Student: Which surface of the target does this binder cover?

Tutor: A mostly helical patch on a Sigma-70 family RNA polymerase sigma factor from Eubacterium ventriosum, with exposed aromatic side chains and polar ones alongside. The binder is a nanobody, numbered sequentially along its chain. All structures and binding outcomes here are computed predictions, not measurements.

Student: The target sequence is: MDKLKRYRLLCHFIADEYKFIEQLKSWEVFADTTEYQQQSYKRIEKWEQERQQIADYIKSISNERYRVMYYLFYIKGMTKRAIAEKLGVNERYLHRLWRKSEKELTPYE

The starting binder is: DVQLVESGGGLVQPGGSLRLSCAASESIFSGHDMAWYRQGPGEQRELVAVILTRGIMLYADSVKGRFTISRDNAKNMVYLLMSNLRPEDTAVYYCNRAYSDPWGQGTQVTVSS

Predicted structure:
Amino acid sequence: MDKLKRYRLLCHFIADEYKFIEQLKSWEVFADTTEYQQQSYKRIEKWEQERQQIADYIKSISNERYRVMYYLFYIKGMTKRAIAEKLGVNERYLHRLWRKSEKELTPYE
Amino acid sequence: DVQLVESGGGLVQPGGSLRLSCAASESIFSGHDMAWYRQGPGEQRELVAVILTRGIMLYADSVKGRFTISRDNAKNMVYLLMSNLRPEDTAVYYCNRAYSDPWGQGTQVTVSS
Repeated sequence: MDKLKRYRLLCHFIADEYKFIEQLKSWEVFADTTEYQQQSYKRIEKWEQERQQIADYIKSISNERYRVMYYLFYIKGMTKRAIAEKLGVNERYLHRLWRKSEKELTPYE
Repeated sequence: DVQLVESGGGLVQPGGSLRLSCAASESIFSGHDMAWYRQGPGEQRELVAVILTRGIMLYADSVKGRFTISRDNAKNMVYLLMSNLRPEDTAVYYCNRAYSDPWGQGTQVTVSS
């Protein structure tokens, strides 16, 4: 399983949780939602830390081509086609570069 | 057609129980917090209980510990289980998402004093 793909999933989780906090705030005039809001902020904090660990792994990649490719794909959420176009290469070259990176890089754990 | 249908009201003695039901159209129910309101004689409609989309239940202080709100997302149904009823719970009960038009006809709950 490609654990780096979790970066974008965590972005969605965090955004949804902020939306839920706004929902809780909308009921504050009726009932105390402070404890529920605090639980939501704690979930966000944990997800932000997990997301940062993925970003730190990608930032630590010494090979510049791999680092840029992984950043564009996992963090920016670009398709491989869009990445190839941005970098001025064809998709077949990018695919080979990707396979090479998987063999050379220490897997994210 | 009718978008909200409340049912299950009736006459009960103090200390009794009733279970109210609300059938809502998908447009009112899906993706929204659902609530029960009540309106006593000569009074303004007041919020009694809310159930959020994630299932968190919030209650007015006057009914906390006695009433239980629930929802069935598959059937677009909202329920209010009322226990230990008091004469001051006498009202027409309505369900809806937040204070929004239109309203159903409501269901009368009368607790004999």

The first step puts methionine in place of the binder's Leu52, serine in place of Thr53 and leucine in place of Arg54, all in CDR2. Leu52 rests against the target's Phe20, Gln23 and Trp27, and Thr53 grazes Gln23. Arg54 forms a salt bridge with Glu17 and lies along Phe20, near the like-charged Arg43. Is predicted binding lower or higher?

Tutor: Much lower, with no reliable placement of the binder. Leucine cannot make the salt bridge, which may matter, but the edits come together.

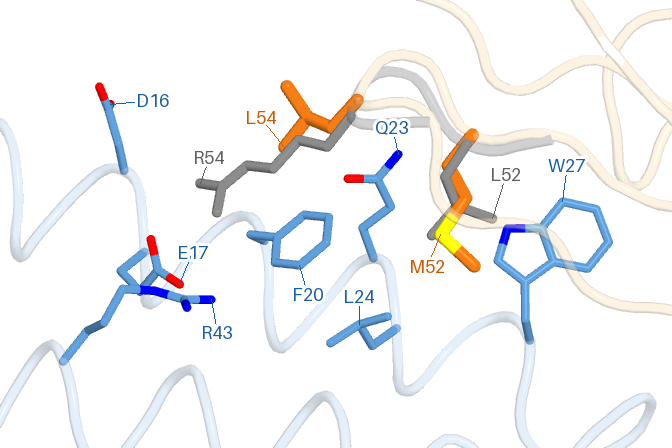
Leu54 and Met52 are overlaid on the earlier pose near the target's Glu17, Phe20 and Trp27, with old side chains gray, new ones orange and target residues blue. These views use one predicted model apiece and draw its polar contacts as dashes; the text counts only contacts that most of the models share.

Student: What's the predicted outcome of aspartate in place of Thr53, beside the target's Gln23, and valine in place of Arg54, Glu17's partner?

Tutor: A large reduction, and the pose is uncertain. Removing a positive charge and adding a negative one near Glu17 plausibly turns attraction into repulsion.

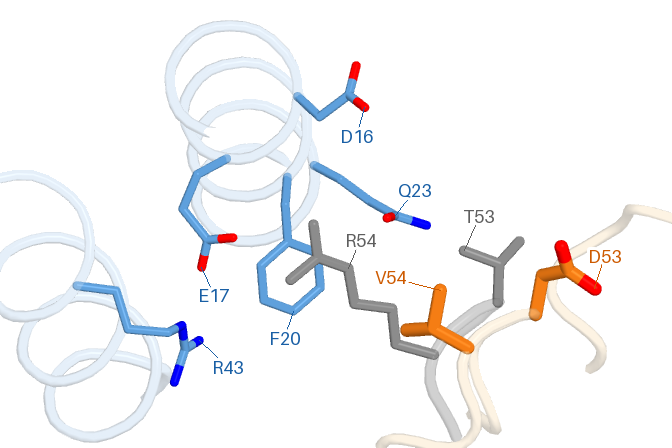
Val54 and Asp53 are shown with the target's Glu17, Phe20 and Gln23.

Student: Take lysine in place of Arg54, proline in place of Leu58 and phenylalanine in place of Tyr59. Leu58 contacts the target's Trp27, Phe30, Ala31 and Thr33, while Tyr59 skims Phe30. How does this stack up against the running best?

Tutor: Far behind in the prediction, without a dependable pose. Lysine keeps the charge, but proline may distort the backbone and give up leucine's broad contact.

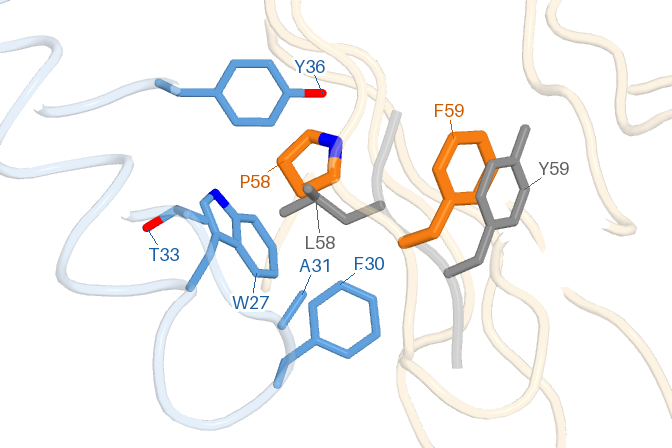
Pro58 and Phe59 appear with the target's Trp27, Phe30, Ala31 and Thr33.

Student: In CDR1, Asp33 touches and hydrogen-bonds to the target's Gln23 and Trp27. Is modelled binding lower or higher with methionine in place of Asp33 and histidine in place of the peripheral Thr53?

Tutor: Neither; essentially the same. Met33 lies against Trp27, His53 brushes Phe20 and Gln23, and the binder's Leu52 loses those two. Nonpolar contact may offset the missing hydrogen bonds.

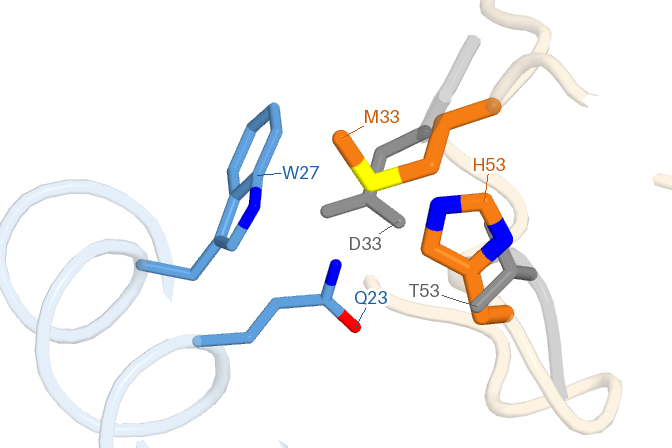
Met33 and His53 are drawn with the target's Gln23 and Trp27.

Student: What's the computed outcome of isoleucine in place of Thr53, valine in place of Ile56 and proline in place of Tyr59? Ile56 touches the target's Phe20 and Tyr36; the others make only glancing contact.

Tutor: A reduction. Positions 53 and 59 stay marginal, while Val56 keeps Tyr36 but loses Phe20. Failing to span both rings is a plausible cost.

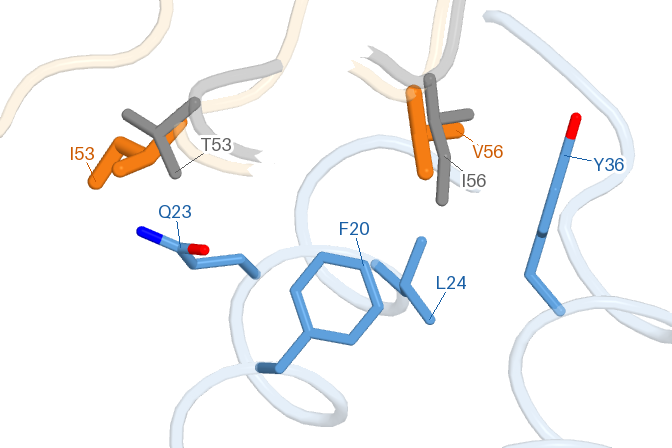
Val56 and Ile53 are shown with the target's Phe20, Gln23 and Tyr36.

Student: How does aspartate in place of Val50, with asparagine in place of Leu58, compare with the running best? Both old residues lie on the target's Trp27 and Phe30.

Tutor: It is predicted far behind, with no settled pose. Polar groups there would probably shed water without finding good partners on the rings.

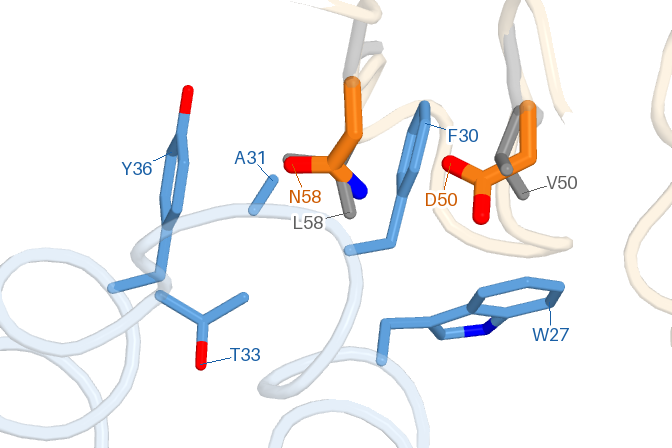
Asn58 and Asp50 are overlaid on the earlier pose by the target's Trp27 and Phe30.

Student: Is predicted binding lower or higher with tyrosine in place of Leu52, between the target's Phe20 and Trp27, and leucine in place of the salt-bridging Arg54?

Tutor: Much lower, and the model cannot position the binder reliably. Tyrosine may crowd the rings just as the link to Glu17 disappears.

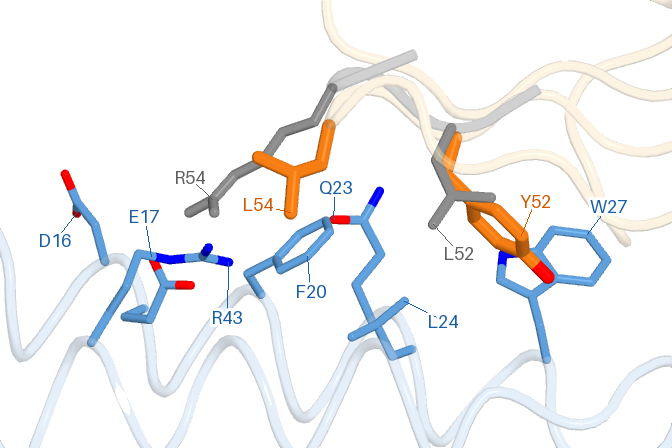
Leu54 and Tyr52 are overlaid on the earlier pose near the target's Glu17, Phe20 and Trp27.

Student: What's the modelled outcome of tyrosine in place of Asp33, which bonds to the target's Gln23 and Trp27, and leucine in place of Ile56, against Phe20 and Tyr36?

Tutor: A large reduction, leaving no trustworthy pose. A rigid ring may not fit where flexible methionine did, or leucine's different branching may suit position 56 poorly.

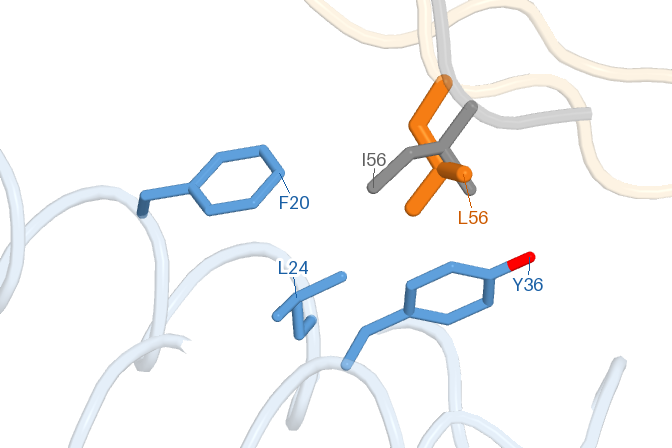
Leu56 appears with the target's Phe20, Leu24 and Tyr36.

Student: Where does threonine in place of Arg54, Glu17's partner, with tryptophan in place of Tyr59, at the edge of the target's Phe30, stand against the running best?

Tutor: Far behind in the prediction, with its placement unresolved. Threonine is short and uncharged, so the salt bridge is a likely loss, though tryptophan's bulk could contribute.

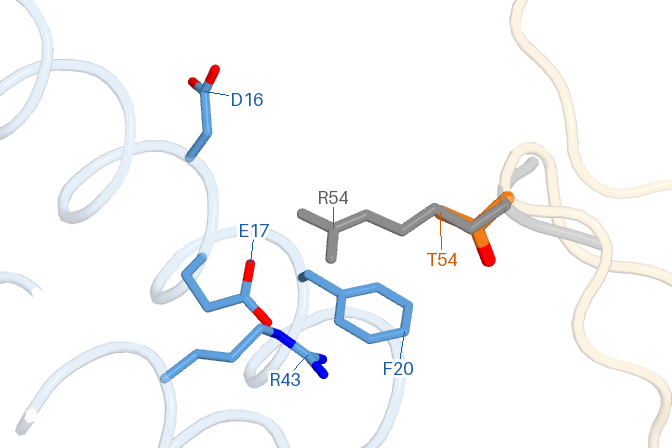
Thr54 is drawn with the target's Glu17, Phe20 and Arg43.

Student: Consider proline in place of Ile56, lysine in place of Met57 and, in CDR3, valine in place of Ala98. Ile56 touches the target's Phe20 and Tyr36; the others have no lasting contact. Is predicted binding lower or higher?

Tutor: Higher, and this becomes the running best. Pro56 meets Phe20, Tyr36 and now Leu24, Lys57's backbone hydrogen-bonds to Tyr36, Val98 reaches Trp27, and Leu58 adds Tyr36. Meanwhile Asp33 loses its bond to Trp27, Val50 leaves Phe30 and Leu52 leaves Gln23. Proline may hold the loop snugly against the target while valine fills space, but no edit can claim the credit alone.

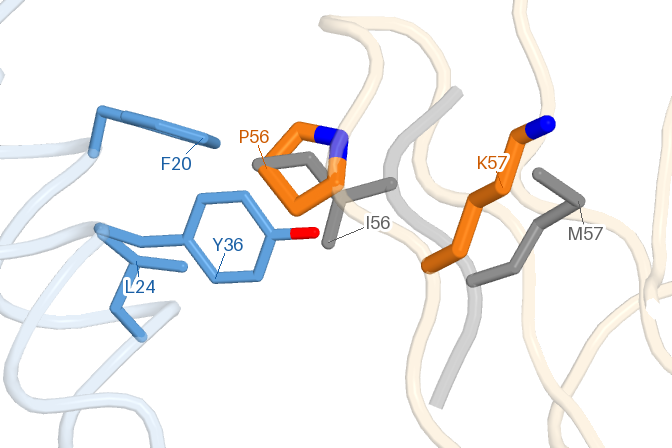
Pro56 and Lys57 are shown with the target's Phe20, Leu24 and Tyr36.

Student: On that design, what's the predicted outcome of leucine in place of Arg54, still paired with the target's Glu17, and lysine in place of Tyr99, which grazes Trp27?

Tutor: A reduction. Leu54 keeps Phe20 but has no salt bridge, Lys99 makes no lasting contact, and the binder's Leu52 loses Phe20. Covering the ring apparently does not replace arginine's charge pairing, though Lys99 may share the blame.

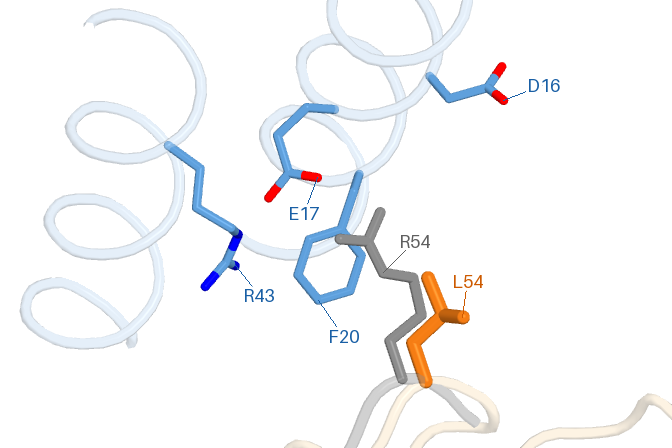
Leu54 appears with the target's Glu17, Phe20 and Arg43.

Student: How does asparagine in place of Tyr99, with glycine in place of Ser100, stack up against the running best? Tyr99 only brushes the target's Trp27, and Ser100 has no regular contact.

Tutor: Ahead of it in the prediction, so both edits carry forward. Neither new residue steadily touches the target, so the contacts don't explain the gain.

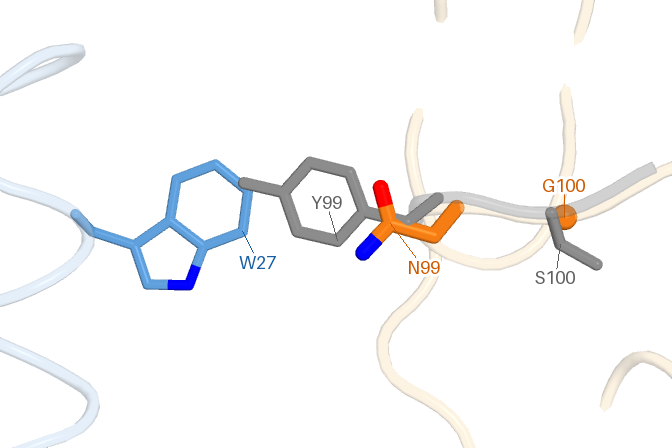
Asn99 and Gly100 are drawn with the target's Trp27.

Student: Is computed binding lower or higher with tyrosine in place of Asp33 and lysine in place of Leu58? Asp33 now bonds only to the target's Gln23, and Leu58 touches Trp27, Phe30, Ala31, Thr33 and Tyr36.

Tutor: Much lower, with no credible pose. Lysine would bring a charge into a largely nonpolar hollow, and tyrosine may again be too bulky.

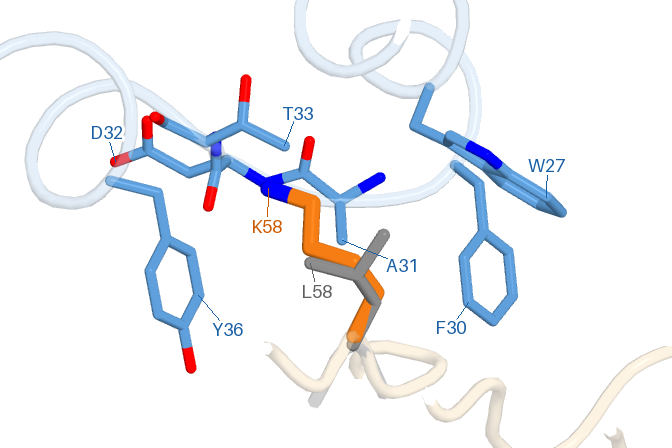
Lys58 is overlaid on the earlier pose among the target's Trp27, Phe30 and Tyr36.

Student: What's the predicted outcome of glutamate in place of Asp33, Gln23's partner, glutamate in place of Leu58, in that hollow, and threonine in place of Tyr59, which skims the target's Phe30 and Ala31?

Tutor: A large reduction, and the pose is unresolved. Variants with either charge at 58 fare badly, suggesting it needs a hydrophobic side chain, although neither isolates that edit.

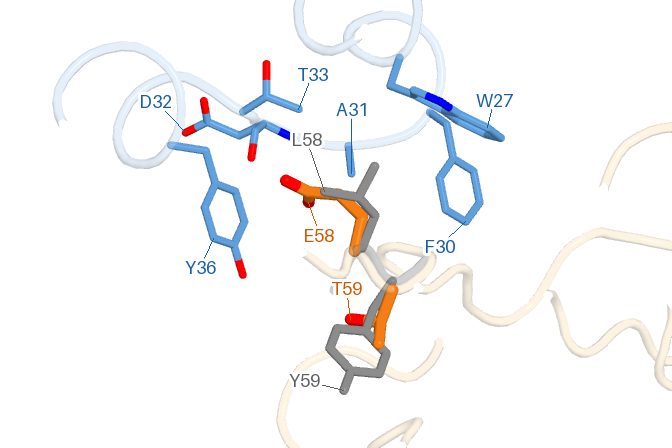
Glu58 and Thr59 are overlaid on the earlier pose near the target's Phe30, Ala31 and Asp32.

Student: How does aspartate in place of Leu52, now touching just the target's Trp27, with lysine in place of the salt-bridging Arg54, compare with the running best?

Tutor: It is modelled far behind, without a stable placement. A carboxylate probably suits tryptophan's face poorly, and lysine may not reproduce arginine's reach and flat contact with Phe20.

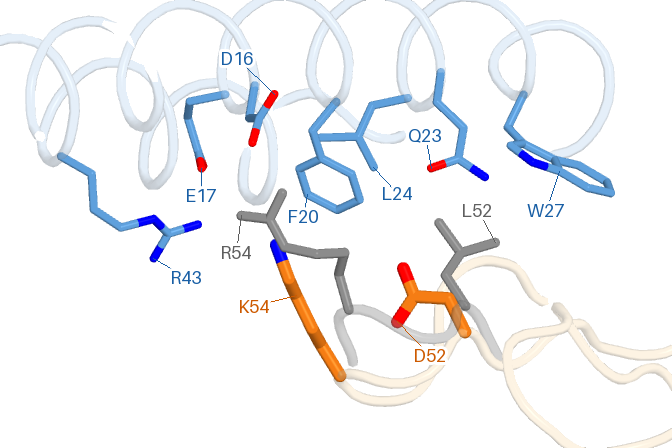
Lys54 and Asp52 are overlaid on the earlier pose by the target's Glu17, Phe20 and Trp27.

Student: Is predicted binding lower or higher with asparagine in place of Tyr59, at the fringe of the target's Phe30 and Ala31, and isoleucine in place of Val98, against Trp27?

Tutor: Neither; it is about the same, and the running best stays. Both keep the old contacts. Position 59 seems not to need a ring, and 98 seems to have room for another carbon.

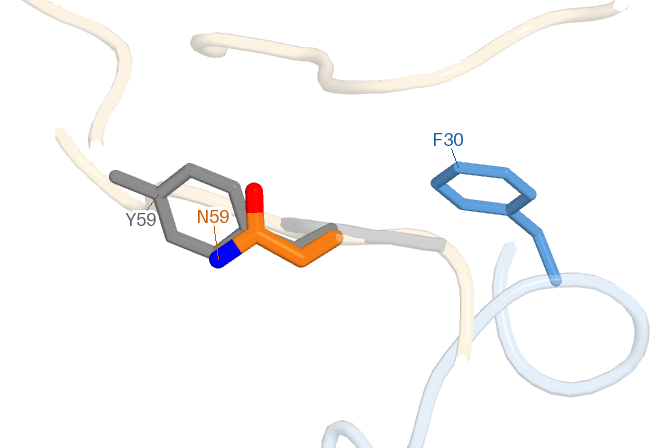
Asn59 is shown with the target's Phe30.

Student: What's the modelled outcome of isoleucine in place of Lys57, methionine in place of Tyr59 and lysine in place of Val98? The old residues respectively bond through the backbone to the target's Tyr36, graze Phe30 and Ala31, and touch Trp27.

Tutor: A reduction, despite added contacts. Positions 57 and 59 keep theirs, and Lys98 lies on Trp27 while hydrogen-bonding to the target's Ser26. Asp33 regains Trp27 and Val50 regains Phe30, but Pro56 loses Leu24. That loss, or the cost of partly burying lysine, may outweigh the gains.

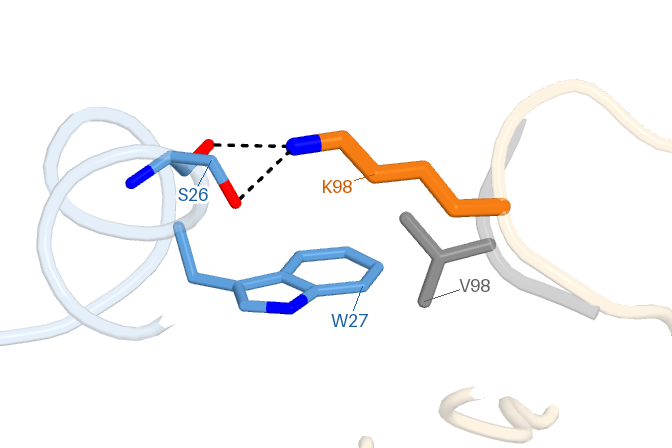
Lys98 appears with the target's Ser26 and Trp27, the earlier binder overlaid on the new pose.

Student: Take glutamine in place of Asp33, leucine in place of Val50 and valine in place of Lys57, which contact the target's Gln23, Trp27 and Tyr36 respectively. How does that stack up against the running best?

Tutor: Far behind in the prediction. Gln33 bonds to Trp27 instead of Gln23, Leu50 keeps Trp27, Val57 keeps the backbone bond, and Arg54 adds one to the backbone of the target's Asp16. But Leu52 loses Trp27 and Pro56 loses Leu24, so the larger residues at 33 and 50 may nudge CDR2 out of place.

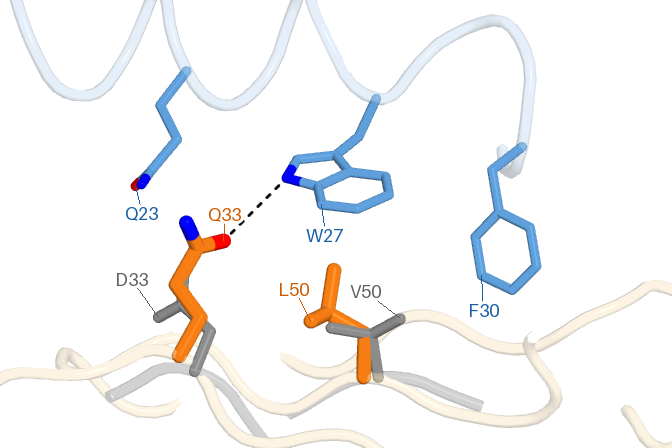
Gln33 and Leu50 are drawn with the target's Gln23, Trp27 and Phe30.

Student: Is predicted binding lower or higher with arginine in place of Thr53, now clear of the target, and leucine in place of Lys57, whose backbone bonds to the target's Tyr36?

Tutor: Neither; essentially the same, so these edits are not kept. Arg53 makes no lasting contact, Leu57 preserves the bond, and Val50 regains Phe30. A backbone bond presumably needs no particular side chain.

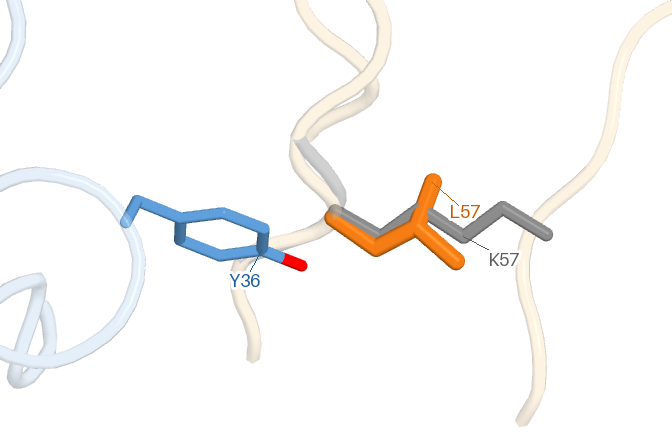
Leu57 is shown with the target's Tyr36.

Student: Which design is best overall?

Tutor: The one carrying Pro56, Lys57, Val98, Asn99 and Gly100. It is predicted to bind far better than the start, with moderate confidence in the interface.

Its sequence is: DVQLVESGGGLVQPGGSLRLSCAASESIFSGHDMAWYRQGPGEQRELVAVILTRGPKLYADSVKGRFTISRDNAKNMVYLLMSNLRPEDTAVYYCNRVNGDPWGQGTQVTVSS

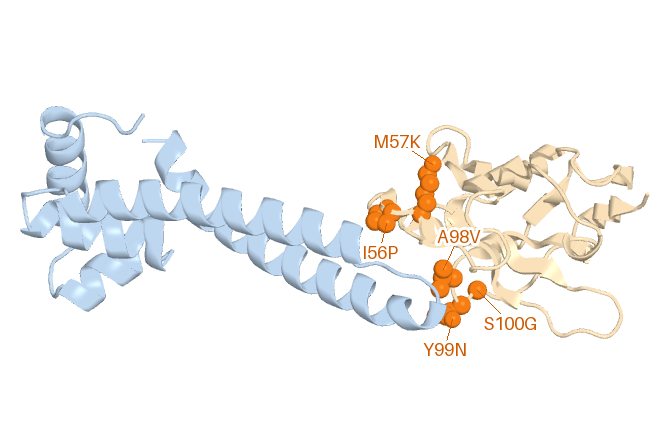
The final complex shows the target in pale blue and the binder in pale orange, with side chains that differ from the start as orange spheres.

Student: What does this target want from a binder?

Tutor: The predictions favor compact nonpolar side chains over its aromatic patch. The binder's Val50, Leu52 and Val98 cover the target's Trp27, framework Leu47 and Ala60 meet Phe30, and Leu58 spans Trp27 to Tyr36. Pro56 fits among Phe20, Leu24 and Tyr36, beside a backbone hydrogen bond from position 57. At the edge they favor Arg54 paired with Glu17, since every variant replacing it falls behind, and Asp33 bonded to Gln23, though methionine there is tolerated in one variant. Asn99 and Gly100 are favored together, and positions 53, 57 and 59 appear more forgiving.

Since the edits always come in groups, the cautions are inferences: avoid polar or charged side chains at 50, 52 and 58, tyrosine at 33 or 52, lysine at 98, and changes that pull Pro56 off Leu24.